# Tuning a minibinder against a transglutaminase domain-containing protein

The target is a transglutaminase domain-containing protein from an Armatimonadota bacterium.

Target sequence: MKDSEFTPYLKPTVYLNCDSPKIKAKSAEIVGKTKSAYSAAIAIRDWVHKNMSPQTDIGIARPATDVLAAKYGVCRDYAVLYAALARAAGIPTKVVAGLVYLNGSFYYHAWAESYIGKWVPFDATLADEFVDATHIKLTEGDAGDMFEMARVFGHLKAEIIYFD

Starting binder sequence: MEYYRFSADITEMEFRITRDDDPDDERIVRVHPKRNDDGTYDLTVEGTDDPDIRAYAGFLFAAAFGSDVALLRIRDLF

In silico complex, binder last:
């Protein structure tokens, strides 16, 4: 593994402030004695999934430290907290956004990808092992890069009513 | 969970677009894909003049047909 190739996905950013002492300490606690990047990523995803409460009225991006303290949010907040914790554990990670198909409809959604020997999706909001079957990636970056997409599309829902 | 995959034969797709923060806001939007010689698609979007909803319709089409289709044309918003 060449560290320079992954440096952009390990460095702290405004929203993925993975160098914060609180983020570092929580990440170390969650990862504990896991023996692989994969098992660490799973532990982080499961912790975020279990410890956050969904909330539908958050229209602003928040840094991971604020999300960790509040423990509630939308899918963007789940992805941001997961990604900051994963980066603090040394796992190259990026936030991604796109659409998820659920129950006949498309919804805006945000999740993460972590490098565990290859890039693998992790969705702490929908902690389903079959992300590849339901998630369509449209863009990637820091949470701030996706703020406009989430602000414009995050309340939209679409169903196919006809095709030819 | 289901994942839709549509063939390149589709000439028209229609979406009902609604909002969770305004239940009276419903848009019916129709997308007409035209396949280019290089395998990309040009999309004609009908039913709205709202540029955000037109862009959203493009993303819906790309999601319905697979991630590699038409991404370059849709990215005009990013």
């Amino acid at each position: 593994m060449k560290d320079s190739e992954f440096t952009p996905y390990l460095k702290p950013t405004v929203y993925l402030n993975c160098d914060s002492p609180k983020i570092k300490a929580k990440s170390a606690e969650i990862v504990g004695k896991t023996k692989s990047a994969y098992s660490a990523a799973i532990a982080i995803r499961d912790w975020v999934h279990k410890n956050m409460s969904p909330q539908t009225d958050i229209g602003i991006a928040r840094p991971a430290t604020d999300v960790l303290a509040a423990k509630y949010g939308v899918c963007r907040d789940y992805a941001v907290l997961y990604a900051a914790l994963a980066r603090a554990a040394g796992i190259p990670t990026k936030v991604v956004a796109g659409l998820v198909y659920l129950n006949g409809s498309f919804y805006y959604h945000a999740w993460a990808e972590s490098y565990i020997g290859k890039w693998v999706p992790f969705d702490a909001t929908l902690a389903d092992e079959f992300v590849d079957a339901t998630h369509i990636k449209l863009t990637e970056g820091d949470a701030g890069d996706m703020f406009e997409m989430a602000r414009v599309f995050g309340h939209l829902k679409a169903e196919i009513i006809y095709f030819d | 969970m289901e994942y839709y995959r549509f063939s390149a034969d589709i000439t028209e797709m229609e979406f009902r677009i609604t909002r969770d923060d305004d239940p009276d806001d419903e848009r019916i939007v129709r997308v007409h894909p035209k396949r280019n010689d290089d395998g990309t698609y040009d999309l004609t979007v009908e039913g709205t003049d709202d540029p955000d909803i037109r862009a959203y319709a493009g993303f819906l089409f790309a999601a319905a047909f697979g991630s590699d289709v038409a991404l370059l044309r849709i990215r005009d918003l990013f």

All structures and changes in binding described here come from computation, not experiment.

## Step 1: Y3G, I10S and R19Q

In the starting binder, our first reference, Tyr3 has no steady target contact, Ile10 grazes target Phe163 and Asp164, and Arg19 rests on target Leu156. With these replacements, the modelled interaction gets much weaker. No reliable pose emerges, so contacts cannot explain the loss, although glycine may destabilize the binder's first helix.

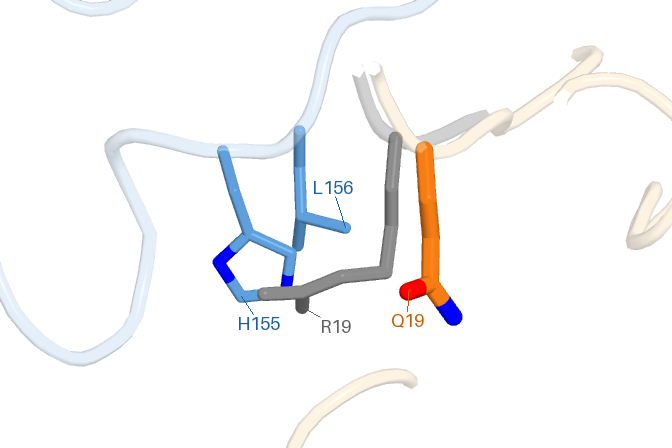
R19Q near target His155 and Leu156, with the old side chain gray, the new one orange and target residues blue. These views use one predicted model apiece and draw its polar contacts as dashes; only those that persist from model to model count as bonds in the text.

## Step 2: I10T and D20L

Binder Ile10 is again replaced, along with loop residue Asp20, which touches target His155 and hydrogen-bonds to it. The modelled interaction strengthens, and this variant becomes the reference. Leu20 keeps the backbone bond to His155 and packs against target Tyr107, His155, Leu156 and Lys157, while Thr10 only brushes Asp164. The broader nonpolar contact probably helps, though neither replacement is tested alone.

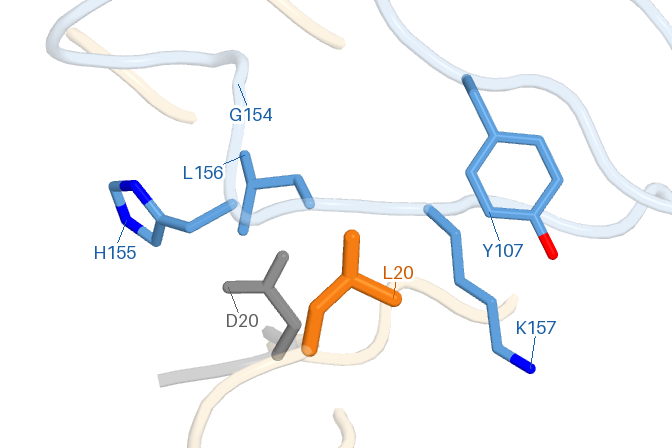
D20L beside target Tyr107 and Gly154 through Lys157.

## Step 3: L20Y, A62L and S67V

Binder Leu20 occupies the patch around target His155. Ala62, in the binder's second helix, lightly touches target Leu138, and Ser67 skims target Ile136. The variant is far inferior by the score and has no dependable pose. All three side chains grow, so crowding is plausible, but its location is unknown.

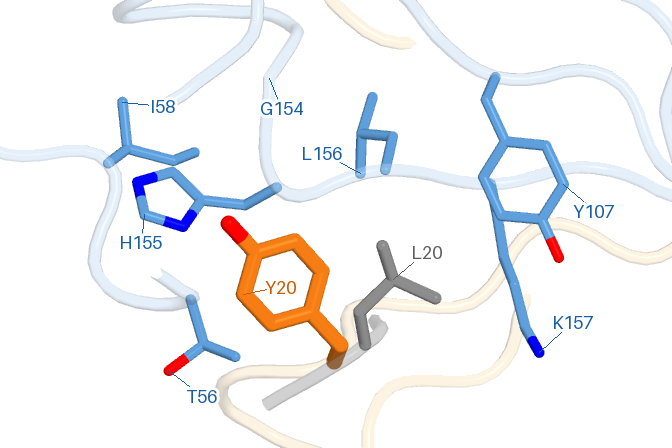
L20Y with nearby target residues, including Tyr107, His155, Leu156 and Lys157.

## Step 4: R16L and D52K

Arg16, on the binder's first strand, bonds to target Glu159 through both its backbone and a salt bridge, and lies against Ile161. Binder Asp52 touches target Val152. The modelled interaction weakens sharply, and the binder cannot be placed with confidence. Leucine cannot form the salt bridge, a possible cause, but the charge reversal at 52 may also matter.

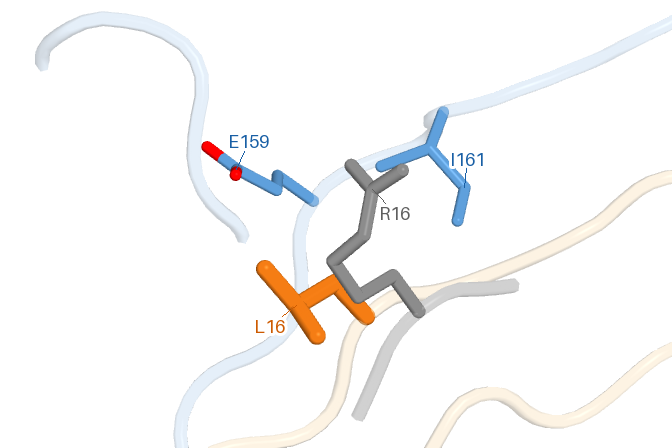
R16L next to target Glu159 and Ile161.

## Step 5: M13L and A64L

Binder Met13 packs against target Phe163, while Ala64, in the second helix, scarcely reaches target Phe106 and Ile160. This pair is superior by the score and is carried forward. Leu13 retains the Phe163 contact, and Leu64 now meets target Leu99 and Phe106, plausibly filling hydrophobic space that alanine leaves open. The helix's other contacts also shift, with binder Ala55 gaining target Phe153 and binder Tyr56 bonding to the backbone of target Phe106.

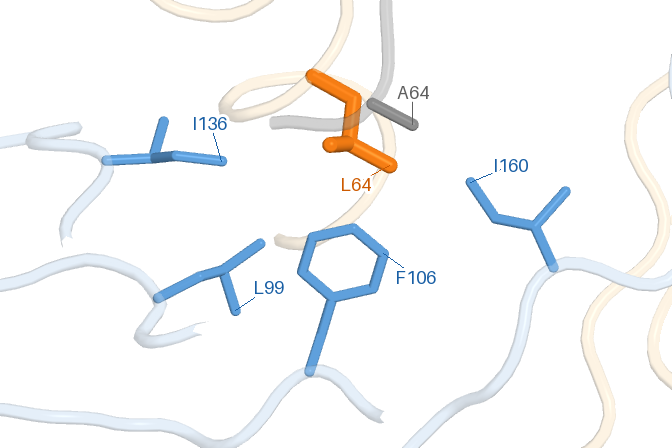
A64L among target Leu99, Phe106, Ile136 and Ile160.

## Step 6: L20Y, A62F and L64K

In the reference, binder Leu20 lies by target His155, Ala62 against target Leu138, and Leu64 against target Leu99 and Phe106. A much weaker modelled interaction results, with no trustworthy pose. Lysine would bring charge to a hydrophobic patch, and phenylalanine may not fit at 62. Tyr20 is also shared with step 3, so the cause remains open.

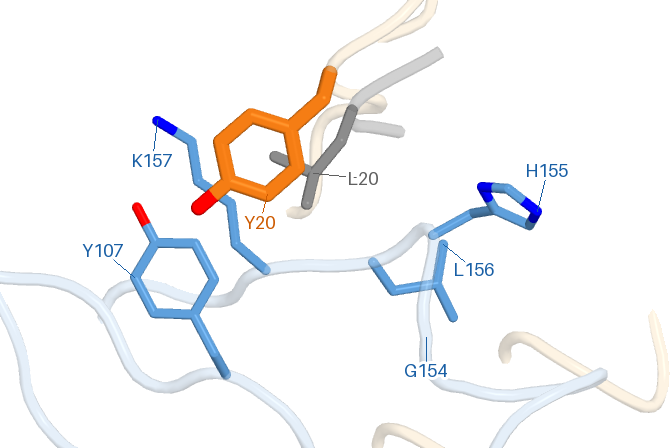
L20Y by target Tyr107 and Gly154 through Lys157, with the variant overlaid on the reference's pose.

## Step 7: R16Q and D52R

These replacements revisit binder Arg16, the salt-bridge partner of target Glu159, and binder Asp52, beside target Val152. The modelled interaction gets weaker. Gln16 preserves the backbone bond but loses the salt bridge and the packing on target Ile161, whereas Arg52 still touches Val152. This suggests that Arg16 matters, although here, as in step 4, position 52 also turns positive.

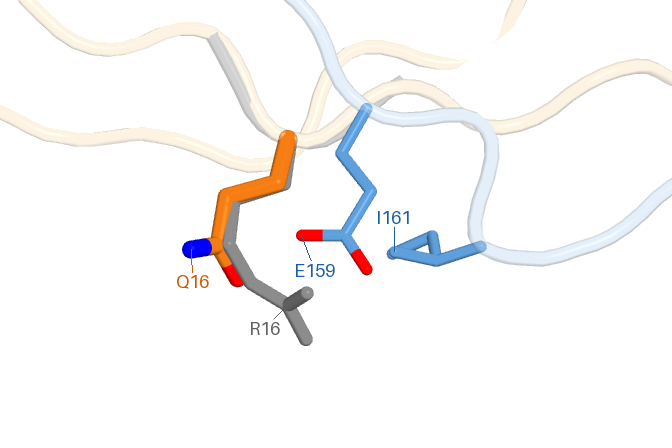
R16Q alongside target Glu159 and Ile161.

## Step 8: F15Y and I17Y

On the binder's first strand, Phe15 contacts target Ile160 and Ile17 contacts target Leu156. By the score, the double tyrosine variant is inferior. Tyr15 stays on Ile160, but Tyr17 trades Leu156 for target Ala158, which binder Leu60 no longer touches. The added bulk and hydroxyl groups may suit this nonpolar surface poorly.

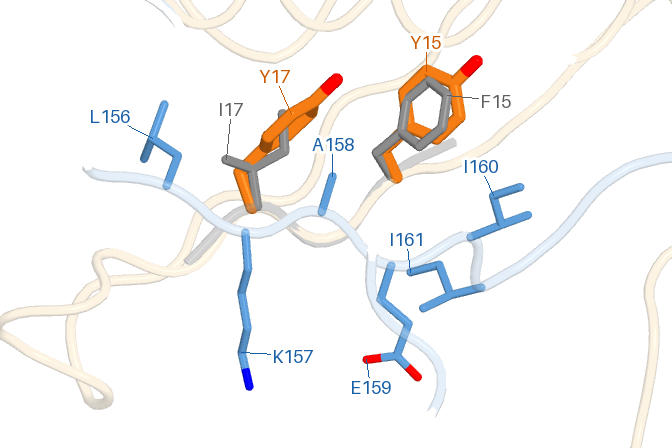
F15Y and I17Y along target Leu156 through Ile161.

## Step 9: M1G, E14V and Y56F

Binder Met1 has no lasting contact in the reference. Glu14 packs on target Ile161 and Tyr162 and pairs with their backbone. Tyr56 touches target Phe153, Leu156, Lys157 and Ala158 and hydrogen-bonds to the Phe106 backbone.

The modelled interaction gets stronger, making this the new reference. Val14 keeps the same contacts, Phe56 gives up the hydrogen bond and Ala158, and Gly1 remains uninvolved. The contacts do not explain the gain. Valine's preference for strands, or the removal of polar groups from hydrophobic surroundings, may contribute.

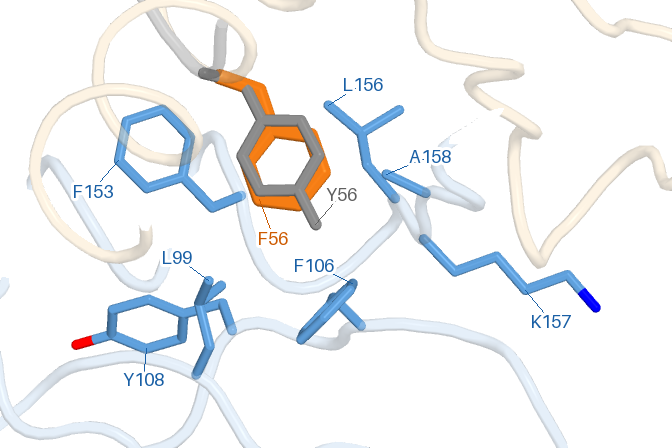
Y56F amid target residues including Phe106, Phe153, Leu156, Lys157 and Ala158.

## Step 10: F15W, L20S and D52L

Binder Phe15 rests on target Ile160, Leu20 on the patch around target His155, and Asp52 on target Val152. Together the replacements weaken the modelled interaction. Trp15 additionally reaches target Phe106, Ala158 and Glu159, and Leu52 adds target Phe153 and Leu156. Ser20, however, keeps only hydrogen bonds to His155, and binder Ile17 loses Leu156. The lost packing may outweigh the new contacts, or tryptophan may crowd its site.

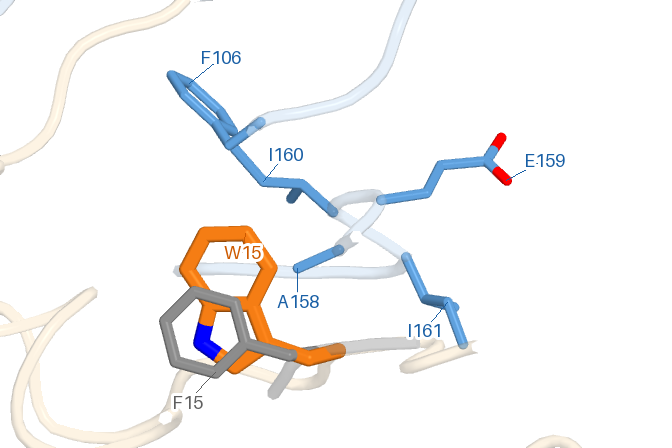
F15W near target Phe106 and Ala158 through Ile161.

## Step 11: E12L and R75N

Binder loop residue Glu12 leans on target Tyr162 and bonds through its backbone to Asp164, while binder Arg75 has no regular partner on the target. The modelled interaction is essentially unchanged, and the reference stays. Leu12 reproduces the contacts of glutamate and Asn75 adds none, suggesting that neither original charge is essential.

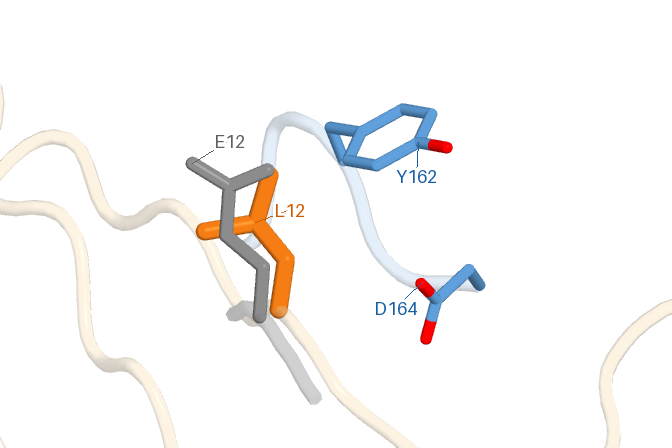
E12L beside target Tyr162 and Asp164.

## Step 12: V14I, F59Y and F65H

Binder Val14 pairs with target Ile161 and Tyr162, and Phe65 makes no consistent target contact. Phe59, on the second helix, nestles among target Gly98, Leu99, Tyr108, Leu138, Met149 and Phe153. The variant is about level by the score and is not adopted. Existing contacts persist, and Tyr59 adds a hydrogen bond to the Gly98 backbone. That bond may merely repay the cost of removing the hydroxyl from water.

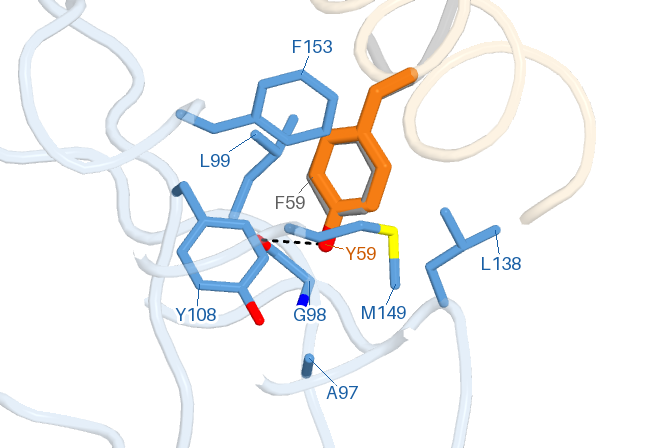
F59Y surrounded by target Ala97, Gly98, Leu99, Tyr108, Leu138, Met149 and Phe153.

## Step 13: V14A and L20Y

Binder Val14 covers target Ile161 and Tyr162, and Leu20 spans target Tyr107 and His155 through Lys157. The outcome is a weaker modelled interaction. Ala14 keeps its backbone bonds but no longer packs on Ile161, a likely cost. Tyr20 retains all of leucine's partners, so it is not necessarily what disrupts the pose in steps 3 and 6.

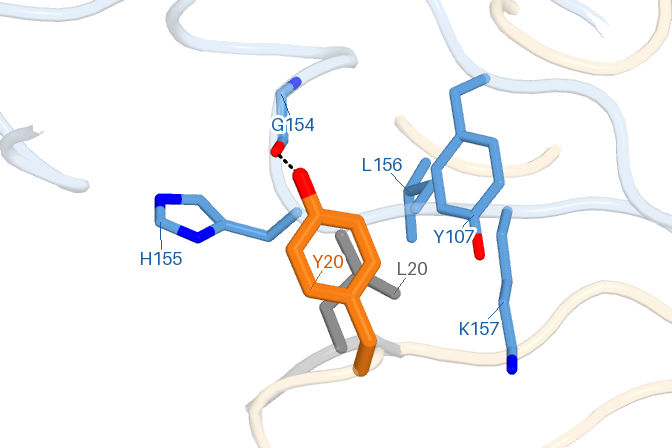
L20Y against target Tyr107 and Gly154 through Lys157.

## Step 14: V14H, T18I and F56L

Along the binder's first strand, Val14 pairs with target Ile161 and Tyr162, and Thr18 with target Lys157. Helix residue Phe56 contacts target Phe153, Leu156 and Lys157. This combination proves far inferior by the score. His14 and Ile18 keep the same partners, but Leu56 exchanges Lys157 for target Leu99, and binder Phe59 loses target Gly98, Tyr108 and Met149. The ring at 56 may help seat the helix, though the strand replacements could share responsibility.

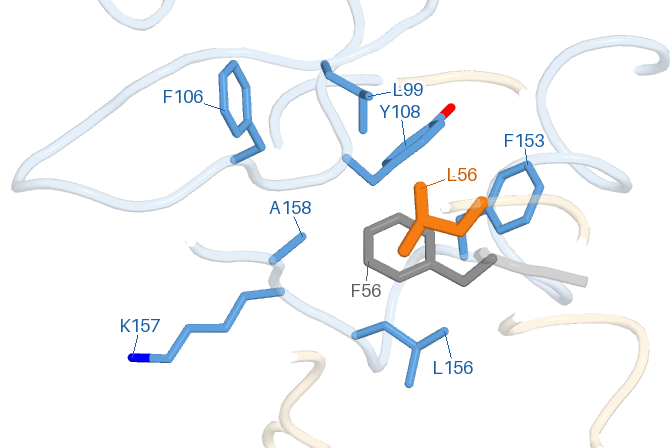
F56L among target residues including Leu99, Phe153, Leu156 and Lys157.

## Step 15: F15L and A55M

Binder Phe15 sits against target Ile160, and helix residue Ala55 against target Phe153. The modelled interaction weakens. Both new side chains keep those partners, while binder Leu13 gains Ile160 and Glu12 loses target Tyr162. These small shifts offer no clear explanation, but every variant replacing Phe15 so far has been inferior, hinting at a close fit.

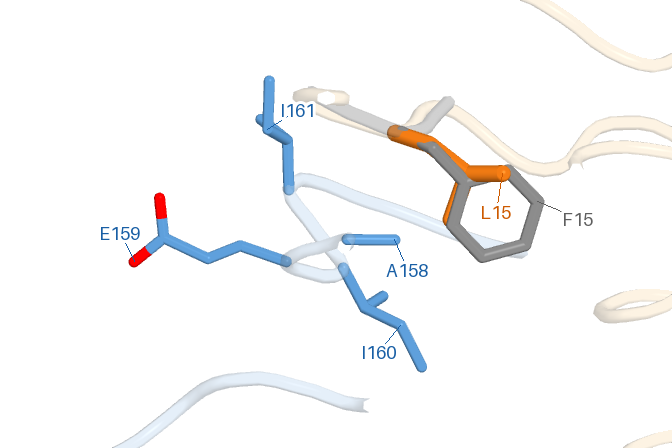
F15L next to target Ala158 through Ile161.

## Step 16: L20F, F59M and L64K

Binder Leu20 lies on the target's His155 patch, Phe59 fills the pocket around target Tyr108 and Met149, and Leu64 covers target Leu99 and Phe106. The modelled interaction becomes much weaker. Phe20 loses target Leu156, Met59 loses target Gly98, Tyr108 and Met149, and Lys64 holds no steady contact. Thinner hydrophobic packing across these sites is the probable cause.

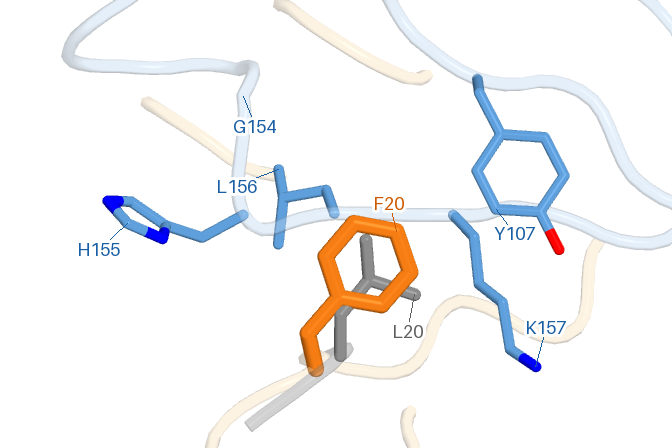
L20F near target Tyr107 and Gly154 through Lys157.

## Step 17: E12I and L20V

Binder Glu12 contacts target Tyr162 and Asp164, and Leu20 contacts target Tyr107 and His155 through Lys157. The modelled interaction holds about steady, so the reference is retained. Both replacements preserve these contacts, and binder Arg19 regains target Leu156. A smaller branched side chain apparently suffices at 20.

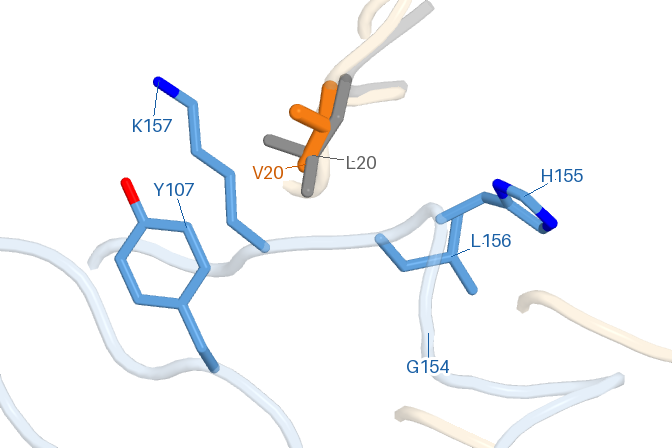
L20V beside target Tyr107 and Gly154 through Lys157.

## The resulting design

The best design is the reference from step 9, carrying M1G, I10T, M13L, E14V, D20L, Y56F and A64L. It is far superior to the starting binder by the score, and its interface is predicted with confidence.

Final binder sequence: GEYYRFSADTTELVFRITRLDDPDDERIVRVHPKRNDDGTYDLTVEGTDDPDIRAFAGFLFAALFGSDVALLRIRDLF

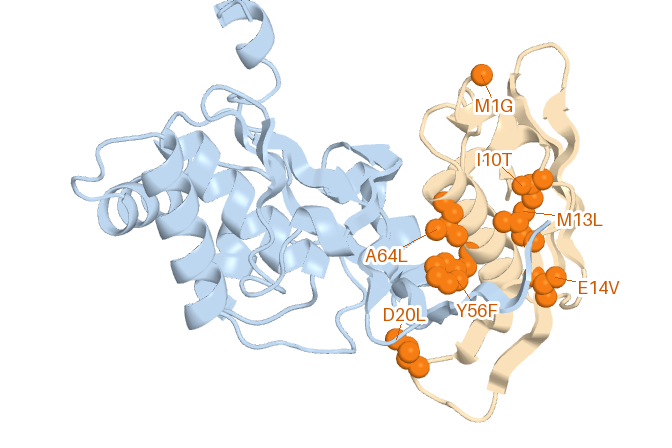
The whole final complex, with the target pale blue, the binder pale orange and side chains that differ from the start as orange spheres.

## What this target wants from a binder

The predictions favor a strand and flanking loops that pair with the target's backbone from His155 to Asp164, through binder positions 12, 14, 16, 18 and 20. Their preferred side chains are valine or isoleucine at 14 over target Ile161, phenylalanine at 15 on target Ile160, arginine at 16 opposite target Glu159, and leucine or valine at 20 by target Tyr107. Position 12 accepts acidic or aliphatic residues.

They also favor a helix with a hydrophobic face: phenylalanine at binder position 56 against target Phe153 and Leu156, phenylalanine or tyrosine at 59 by target Tyr108 and Met149, and leucine at 64 on target Leu99 and Phe106.

The predictions discourage losing the Glu159 salt bridge, trimming position 14 to alanine, placing serine at 20, removing the rings at 15, 56 or 59, enlarging Ala62, and adding positive charge at 52 or 64. Because every step combines replacements, each preference is an inference, and extra contacts alone do not ensure a stronger modelled interaction.